# Mutating an antibody Fv against a MazEF toxin

The target is the mRNA-degrading endonuclease toxin of a MazEF toxin-antitoxin module from Streptosporangiaceae.

Target sequence: MSPGDVWIVKHPVYGSEQVVLLSGALYNRQARVVFAAPVRTLVDSQGYSVPLSRGGYAAIDSMRMLAREDLIEQAGRLEEMDVTQIKIVLSVIFDLDID

Starting heavy (HC) and light (LC) chains, each numbered sequentially: VH: QVQLQQSGAELVKPGASVKLSCKASGYTFTNFALYWVKQRPGQGLEWIGEIYAGNGKTNFNEKFKSKATLTVDKSSSTAYMQLSSLTSEDSAVYYCTRPNWYQYWGQGTLVTVSA VL: DIQMTQSPASLSVSVGETVTITCRASENIRKFLAWYQQKQGKSPQLLVYAASKLLDGVPSRFSGSGSGTQYSLKINSLQSEDFGSYYCQHHFLGRSTFGGGTKLEIK

The two are predicted to dock like this:
Amino acid sequence: MSPGDVWIVKHPVYGSEQVVLLSGALYNRQARVVFAAPVRTLVDSQGYSVPLSRGGYAAIDSMRMLAREDLIEQAGRLEEMDVTQIKIVLSVIFDLDID
Amino acid sequence: QVQLQQSGAELVKPGASVKLSCKASGYTFTNFALYWVKQRPGQGLEWIGEIYAGNGKTNFNEKFKSKATLTVDKSSSTAYMQLSSLTSEDSAVYYCTRPNWYQYWGQGTLVTVSA
Amino acid sequence: DIQMTQSPASLSVSVGETVTITCRASENIRKFLAWYQQKQGKSPQLLVYAASKLLDGVPSRFSGSGSGTQYSLKINSLQSEDFGSYYCQHHFLGRSTFGGGTKLEIK
């Protein structure tokens, strides 16, 4: 499980949703929870959203923790261009000015 | 294949308005924004603004806020830019372009404002 | 609004030479920067995104670098097809600005 992997996840109220993983592969191997952001089909410039090459956007400032058991199935992976942009947006959100 | 087909060249008089079109194909139109860019002859590129095809939301370069109006027609997958109160400074090639980053560009529409 | 200062405005060079084009942003733009090539009479074409990432199909003689307020595009061993105009661009959160451009001419 790596940043940029797209998953269908459980939601107890809404059934399922699509998310993109944000947390790193090394962290994800041992972690009880992973960090992910919703993937939505409508592009919007509000908030810290990343428009995706496949269409839609990843809502990075709506990220949340997910238990590993809530990951139902992998639905793909974002293009490297989108993953790069997500990482830059995360660095802005967390003020990680590391070159 | 993503394609952006722009309308043909325009010759217009000062003070008039013109409406340029950008017809999209090869992707789900309502899932993307479209951006508009100006280039005067022999000059650089200027960002005009953007429109989100799904909800019609716009953002503009302040310089163009009173000059340009952006709209979409979802049924025809076409974006429009209207330029008002034309002057010689508006004579340029106008491009539409689509994310992610500005990968996909229309061929440009030449607007010539001449008395 | 963020201002992008691109230099040089024009450059006359020979095939096989190495060229560096620079852009300075008025504030830290955190690698939200792209580079474009425009050949005469054609639309711009994306070369580099996120300051240093080459778009697939772009020759490896092109490279982007930089962080903060200072960014560069380098073209090693120029080919005849590399002549044209080059633009940097910042785009983030509904703000976008292009640099003034660099016209690369054959000597």

Nothing here is measured: the structures are predictions, and so are the effects on binding drawn from them.

## Round 1: HC N55V/LC K31N/LC Y49F

HC N55 grazes target L42, LC K31 grazes target I88 and D99, and framework residue LC Y49 rests against target M81 and T84. The trio appears to compromise predicted binding, so the starting design stays.

HC V55 settles against L42 and LC N31 remains peripheral. LC F49 keeps M81 but loses T84, so the missing hydroxyl may be part of the cost.

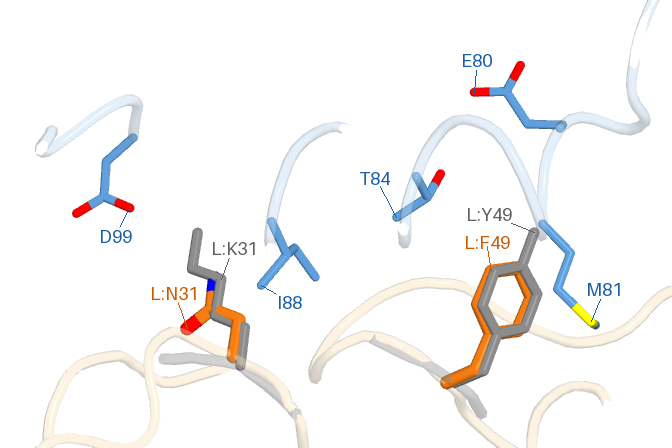
LC Y49F and LC K31N near target M81, T84, I88 and D99, with old side chains gray, new ones orange and target residues blue. Here and below, any dashes link polar atoms that lie close in one sampled model; some don't hold up in repeat predictions, and the text doesn't count them.

## Round 2: HC T30E/HC N100G/LC L93I

HC T30 has no steady partner. HC N100, in CDR-H3, touches target M81 and hydrogen-bonds to D82 and the P51 backbone, while LC L93 leans on target Y48. Our calculations indicate that this set disfavors complex formation.

HC E30 finds no partner, and LC I93 shifts to S49 and P51. Glycine gives up both hydrogen bonds and puts nothing in their place, a plausible cause.

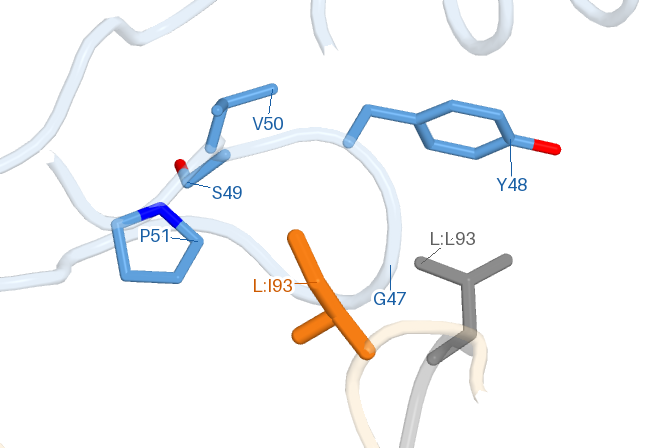
LC L93I beside target Y48, S49 and P51.

## Round 3: HC G54S/HC N55G/LC F92E

HC G54 and HC N55 skim target L42 from CDR-H2, and LC F92 lies against target Y48. These mutations are predicted to weaken binding.

HC S54 gains contact with L42, but LC E92 has no steady partner. Trading a packed ring for an unpaired charge probably outweighs that gain.

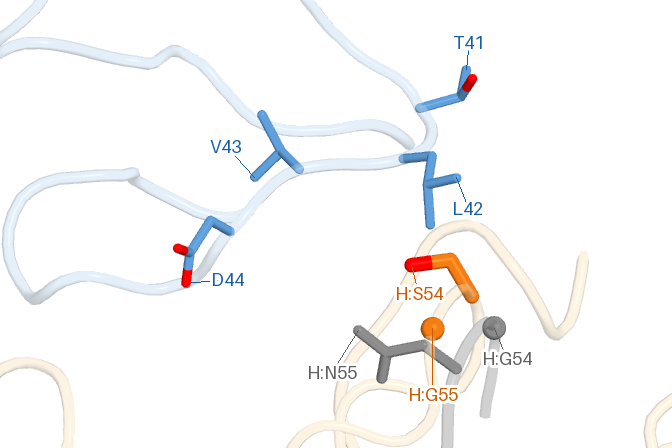
HC G54S and HC N55G beside target L42 and V43.

## Round 4: HC T30S/HC W101Y/LC L93D

HC T30 is free, HC W101 covers target M81, and LC L93 meets target Y48. In the modelled complex, the variant binds less favorably than the best design so far.

HC S30 brushes T41, HC Y101 touches M81 and Q85, and LC D93 leaves Y48 to hydrogen-bond with the G47 backbone. The new polar contacts may not repay the lost hydrophobic surface.

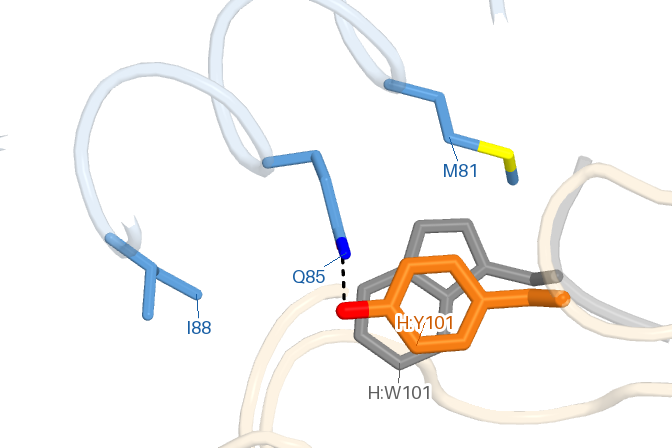
HC W101Y beside target M81, Q85 and I88.

## Round 5: HC N100D/LC Y49F/LC L55F

All three positions border target M81. HC N100 also bonds to target P51 and D82, and LC Y49 reaches T84. The changes likely make a much looser binder, by prediction.

No reliable complex emerges, so any reason is a guess. Aspartate cannot donate the amide's hydrogen bonds and would put a negative charge beside D82.

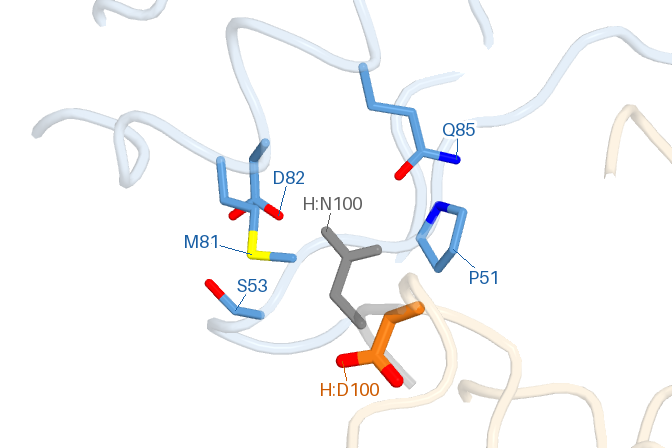
HC N100D near target P51, M81 and D82.

## Round 6: HC N100K/LC Y49Q/LC A50V

HC N100 sits between target P51, M81 and D82, LC Y49 covers target M81 and T84, and LC A50 skims T84 and I88. Predicted binding appears badly compromised.

The placement is too uncertain to read contacts. Lysine might pair with D82 in principle, but it may be too long here, and the LC loses a ring at the same time.

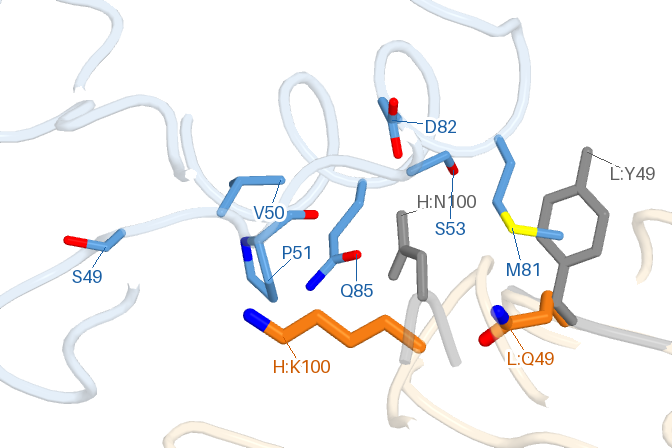
HC N100K and LC Y49Q overlaid on the earlier design's pose, near target P51, M81, D82 and Q85.

## Round 7: HC N31E/LC R30Y/LC F32Q

HC N31 touches target G55 and pairs backbones with G56. In CDR-L1, LC R30 contacts target V92 and forms a salt bridge with D95, while LC F32 covers target I88 and V89. Our calculations indicate that this combination favors complex formation, making it the best design so far.

HC E31 keeps the same contacts. LC Y30 spreads across S91, V92, D95 and L96 and hydrogen-bonds to D95, while LC Q32 keeps I88 and bonds to Q85. HC W101 also reaches I88, and LC F92 reaches V92. Combining packing with hydrogen bonds seems to suit this partly polar helix, though no single mutation can take the credit.

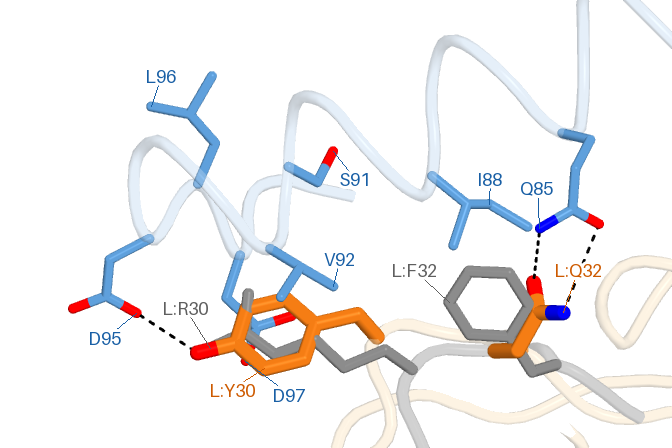
LC R30Y and LC F32Q along target Q85, I88, S91, V92 and D95.

## Round 8: HC G54L/LC A50R/LC F92E

HC G54 lightly touches target L42, LC A50 skims target T84 and I88, and LC F92 now spans target Y48 and V92. This set is predicted to weaken binding sharply, so the round 7 design stays.

The model cannot place it with confidence. Two tiny residues become bulky and may crowd the interface, and glutamate again replaces the LC F92 ring.

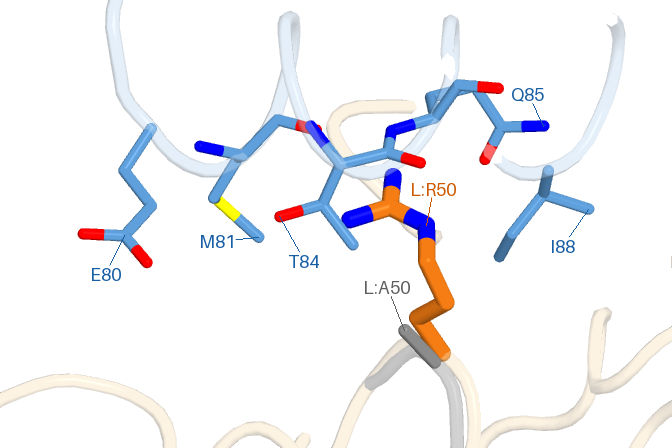
LC A50R overlaid on the earlier design's pose, near target M81, T84 and I88.

## Round 9: HC N55L/LC Y49S/LC A50P

HC N55 now hydrogen-bonds to the target V43 backbone, while LC Y49 and LC A50 face the target helix around T84. The modelled variant binds far less favorably than the best design so far.

There is no trustworthy structure to inspect. Leucine's side chain cannot hydrogen-bond, serine would leave M81 less covered, and proline could distort CDR-L2.

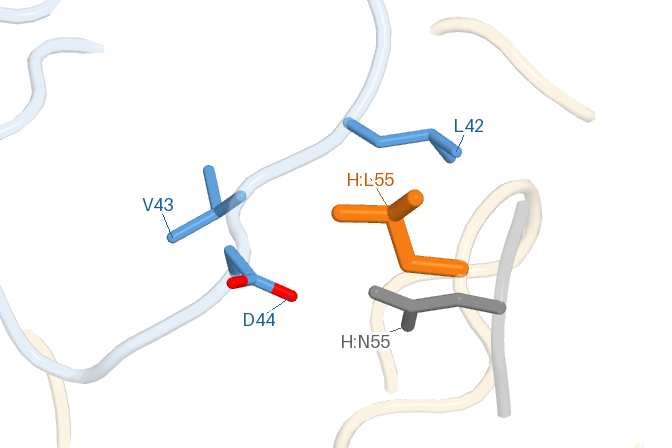
HC N55L overlaid on the earlier design's pose, near target L42, V43 and D44.

## Round 10: LC Y30W/LC K31L/LC Y49R

LC Y30 packs around target V92 and bonds to D95, LC K31 now forms a salt bridge with target D99, and LC Y49 covers target M81 and T84. The prediction points to a much looser binder.

No dependable binding mode is found. Removing a hydroxyl, a salt bridge and the LC Y49 ring together offers several possible causes.

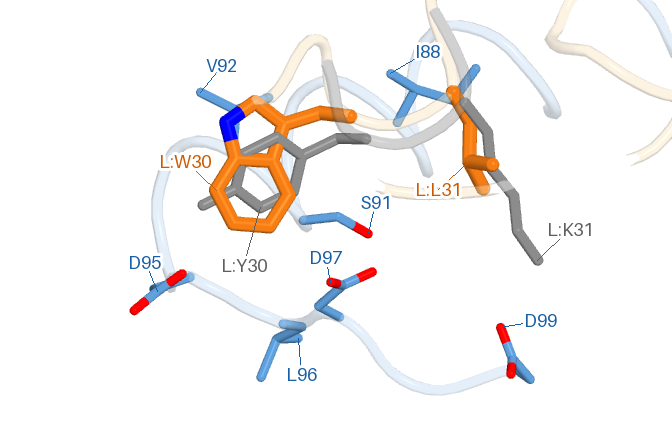
LC Y30W and LC K31L overlaid on the earlier design's pose, near target V92, D95 and D99.

## Round 11: HC N55D/LC Y30I/LC Q32F

Each original residue makes a hydrogen bond to the target: HC N55 to the V43 backbone, LC Y30 to D95 and LC Q32 to Q85. These mutations appear to cut predicted binding severely.

All three bonds disappear. The restored LC F32 covers I88, V89 and V92, but LC I30 only grazes the helix and HC D55 only grazes V43. Hydrophobic contact at LC 32 apparently cannot compensate.

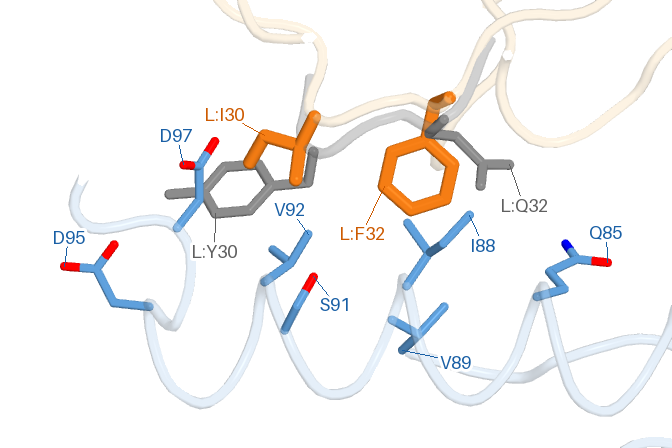
LC Y30I and LC Q32F along target Q85, I88, V89, V92 and D95.

## Round 12: HC N100P/LC L93F/LC R95Q

HC N100 retains its bond to target D82, LC L93 touches only target Y48, and LC R95 has no steady partner. Our calculations indicate that the set favors complex formation, and it becomes the best design so far.

HC P100 gives up the bond but nestles against S53 and M81, perhaps also stiffening CDR-H3. LC F93 reaches Y48, S49, V50 and V89, while LC Q95 makes no steady contact. A compact proline and a broad ring probably fill their sites better, though their effects are not separated.

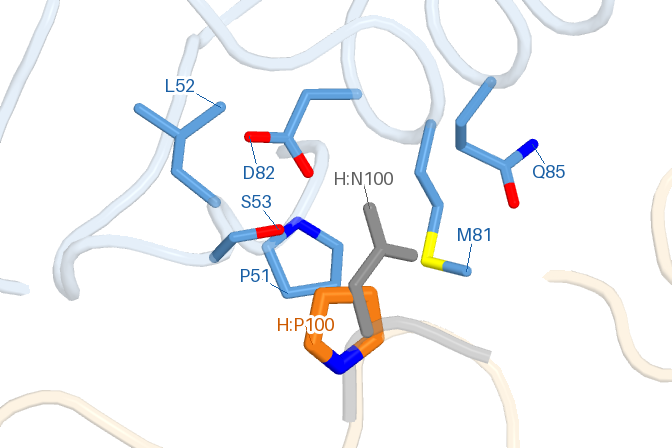
HC N100P among target P51, S53, M81 and D82.

## Round 13: HC P100L/LC K31Q/LC F93L

HC P100 contacts target S53 and M81, LC K31 now just brushes target I88, and LC F93 spans target Y48, S49, V50 and V89. The variant is predicted to bind much more weakly, so the round 12 design stays.

LC Q31 stays marginal, and LC L93 retreats to Y48 alone. HC L100 adds P51 and D82, but neighboring HC P99 loses P51. Loop shape and the LC 93 ring may matter more than extra reach at HC 100.

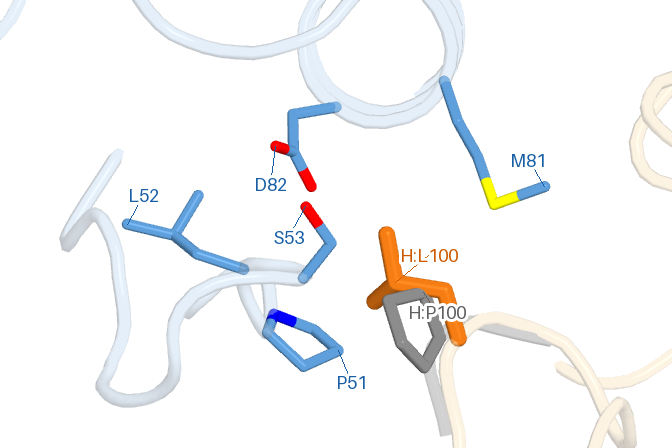
HC P100L among target P51, S53, M81 and D82.

## Round 14: HC P99I/LC N28I/LC Y49R

HC P99 rests on target P51, LC N28 hydrogen-bonds to target D97, and LC Y49 covers target M81 and T84. In the modelled complex, this variant binds far less favorably than the best design so far.

HC I99 keeps P51, but LC I28 loses the bond and LC R49 loses T84. Elsewhere, HC P100 moves off M81, HC W101 leaves I88, and HC A33 loses its backbone bond to target Y57. The spread of losses suggests that the HC loops shift.

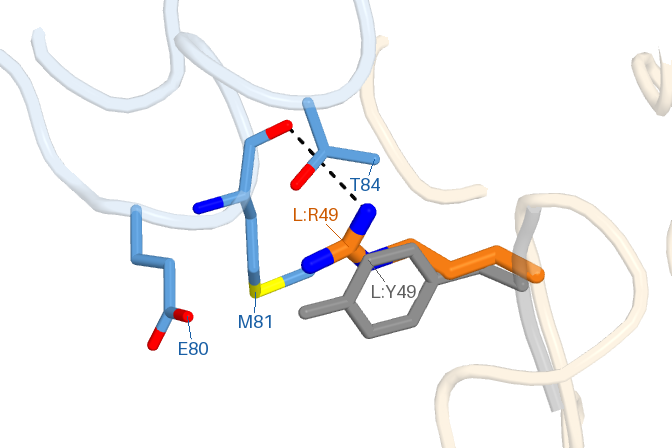
LC Y49R beside target E80, M81 and T84.

## Round 15: HC F32Y/HC Y52E/LC Y49R

HC F32 lies against target G55, HC Y52 against target V43 and Y57, and LC Y49 against target M81 and T84. The computed result is likely a much looser binder.

The complex cannot be modelled reliably. Two packed tyrosines become charged residues, which seems a likelier cause than the hydroxyl added at HC 32.

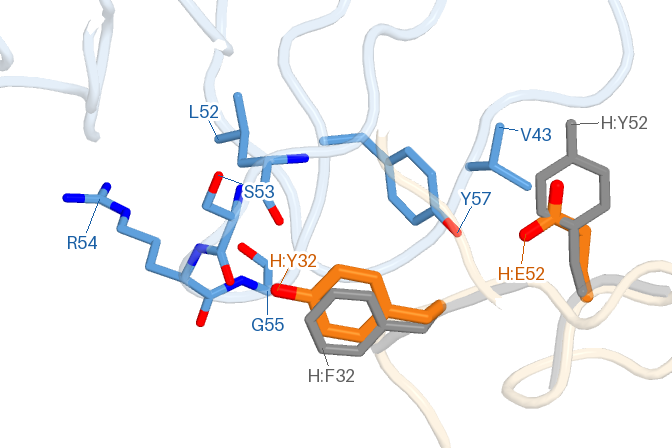
HC Y52E and HC F32Y overlaid on the earlier design's pose, near target V43, G55 and Y57.

## Round 16: HC R98G/HC P99S/HC P100F

In CDR-H3, HC R98 skims target S53, HC P99 meets target P51, and HC P100 meets target S53 and M81. Replacing all three appears to compromise predicted binding heavily.

HC G98 and HC S99 make no steady contact, and HC F100 moves to P51 and Q85. HC E31 gains contact with G56, but HC F32 loses G55 and HC A33 loses its bond to Y57. Without its prolines, the loop may no longer hold a matching shape.

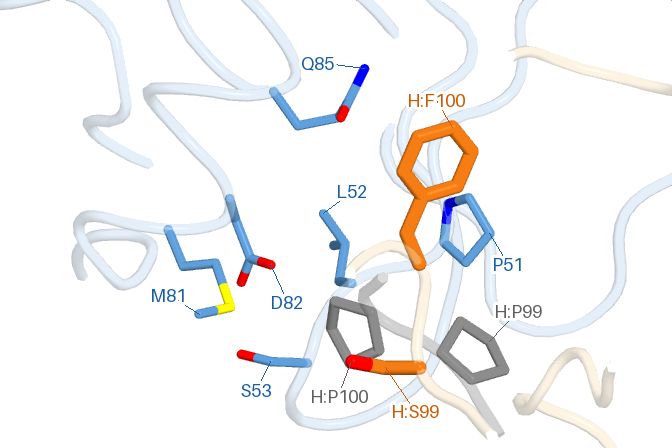
HC P100F and HC P99S near target P51, S53, M81 and Q85.

## Round 17: HC F32S/HC Y52F/LC F93D

HC F32 touches target G55, HC Y52 touches target V43 and Y57, and LC F93 covers target Y48, S49, V50 and V89. Our calculations indicate that these mutations disfavor complex formation.

HC S32 loses contact, HC F52 keeps only V43, and LC D93 touches only G47. New contacts from HC E31 to T41 and HC R98 to the S53 backbone apparently cannot replace the aromatic packing.

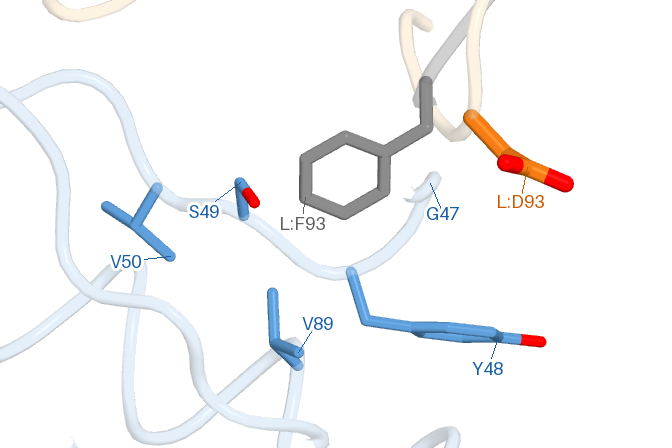
LC F93D near target G47, Y48, V50 and V89.

## Round 18: LC Y30D/LC Y49Q/LC F93I

LC Y30 lies along target S91, V92 and D95, LC Y49 covers target M81 and T84, and LC F93 bridges target Y48 and V89. The set is predicted to weaken binding greatly.

No credible placement results. Three interface rings go at once, and aspartate at LC 30 would probably repel D95.

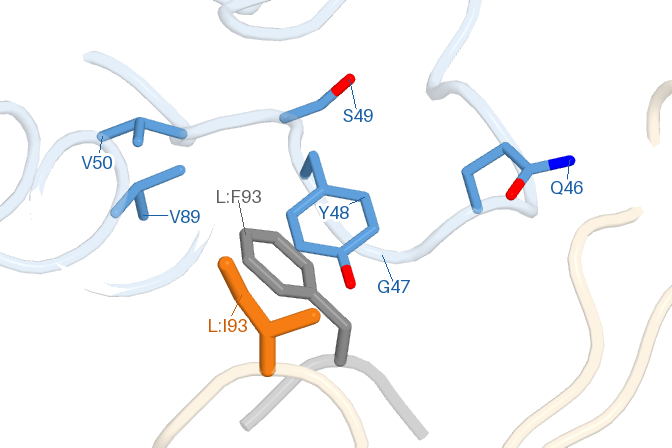
LC F93I overlaid on the earlier design's pose, near target Y48, V50 and V89.

## The final design and what this target wants

The best design overall comes from round 12 and carries HC N31E/HC N100P/LC R30Y/LC F32Q/LC L93F/LC R95Q. Its interface is modelled with confidence, and it is predicted to bind far better than the start.

Final sequence: VH: QVQLQQSGAELVKPGASVKLSCKASGYTFTEFALYWVKQRPGQGLEWIGEIYAGNGKTNFNEKFKSKATLTVDKSSSTAYMQLSSLTSEDSAVYYCTRPPWYQYWGQGTLVTVSA VL: DIQMTQSPASLSVSVGETVTITCRASENIYKQLAWYQQKQGKSPQLLVYAASKLLDGVPSRFSGSGSGTQYSLKINSLQSEDFGSYYCQHHFFGQSTFGGGTKLEIK

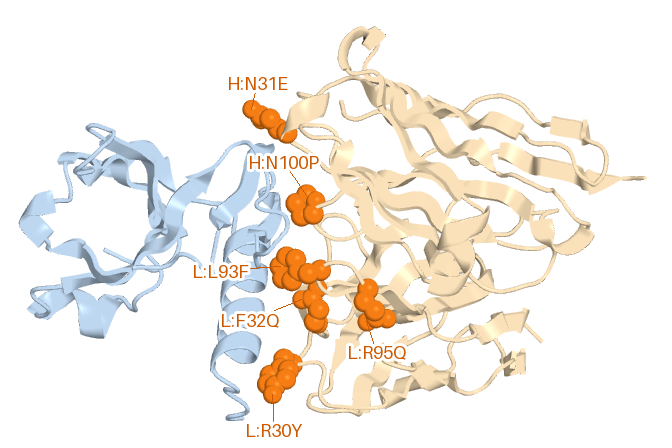
The whole final complex, with the target pale blue, the binder pale orange and side chains that differ from the start as orange spheres.

The predictions favor aromatic cover along the target helix from M81 to V92: LC Y49 on M81 and T84, HC W101 on M81, Q85 and I88, and LC Y30 on S91 and V92. They also favor phenylalanines at LC 92 and LC 93, linking target Y48 to that helix, and compact prolines at HC 99 and HC 100 against target P51, S53 and M81.

Around this core, the favored design places hydrogen-bonding side chains where the target offers partners: LC Q32 to Q85, LC Y30 to D95 and LC N28 to D97. LC K53 pairs with target E80. On the other flank, HC F32 and HC Y52 cover target G55, V43 and Y57, while HC E31 and HC A33 make backbone bonds to G56 and Y57.

The predictions argue against acidic residues at LC 30, LC 92 or LC 93, long or charged side chains at HC 100, and replacing LC A50 or LC Y49. Every variant lacking that tyrosine fares worse. Since the mutations always come in threes, these preferences are inferences from combinations.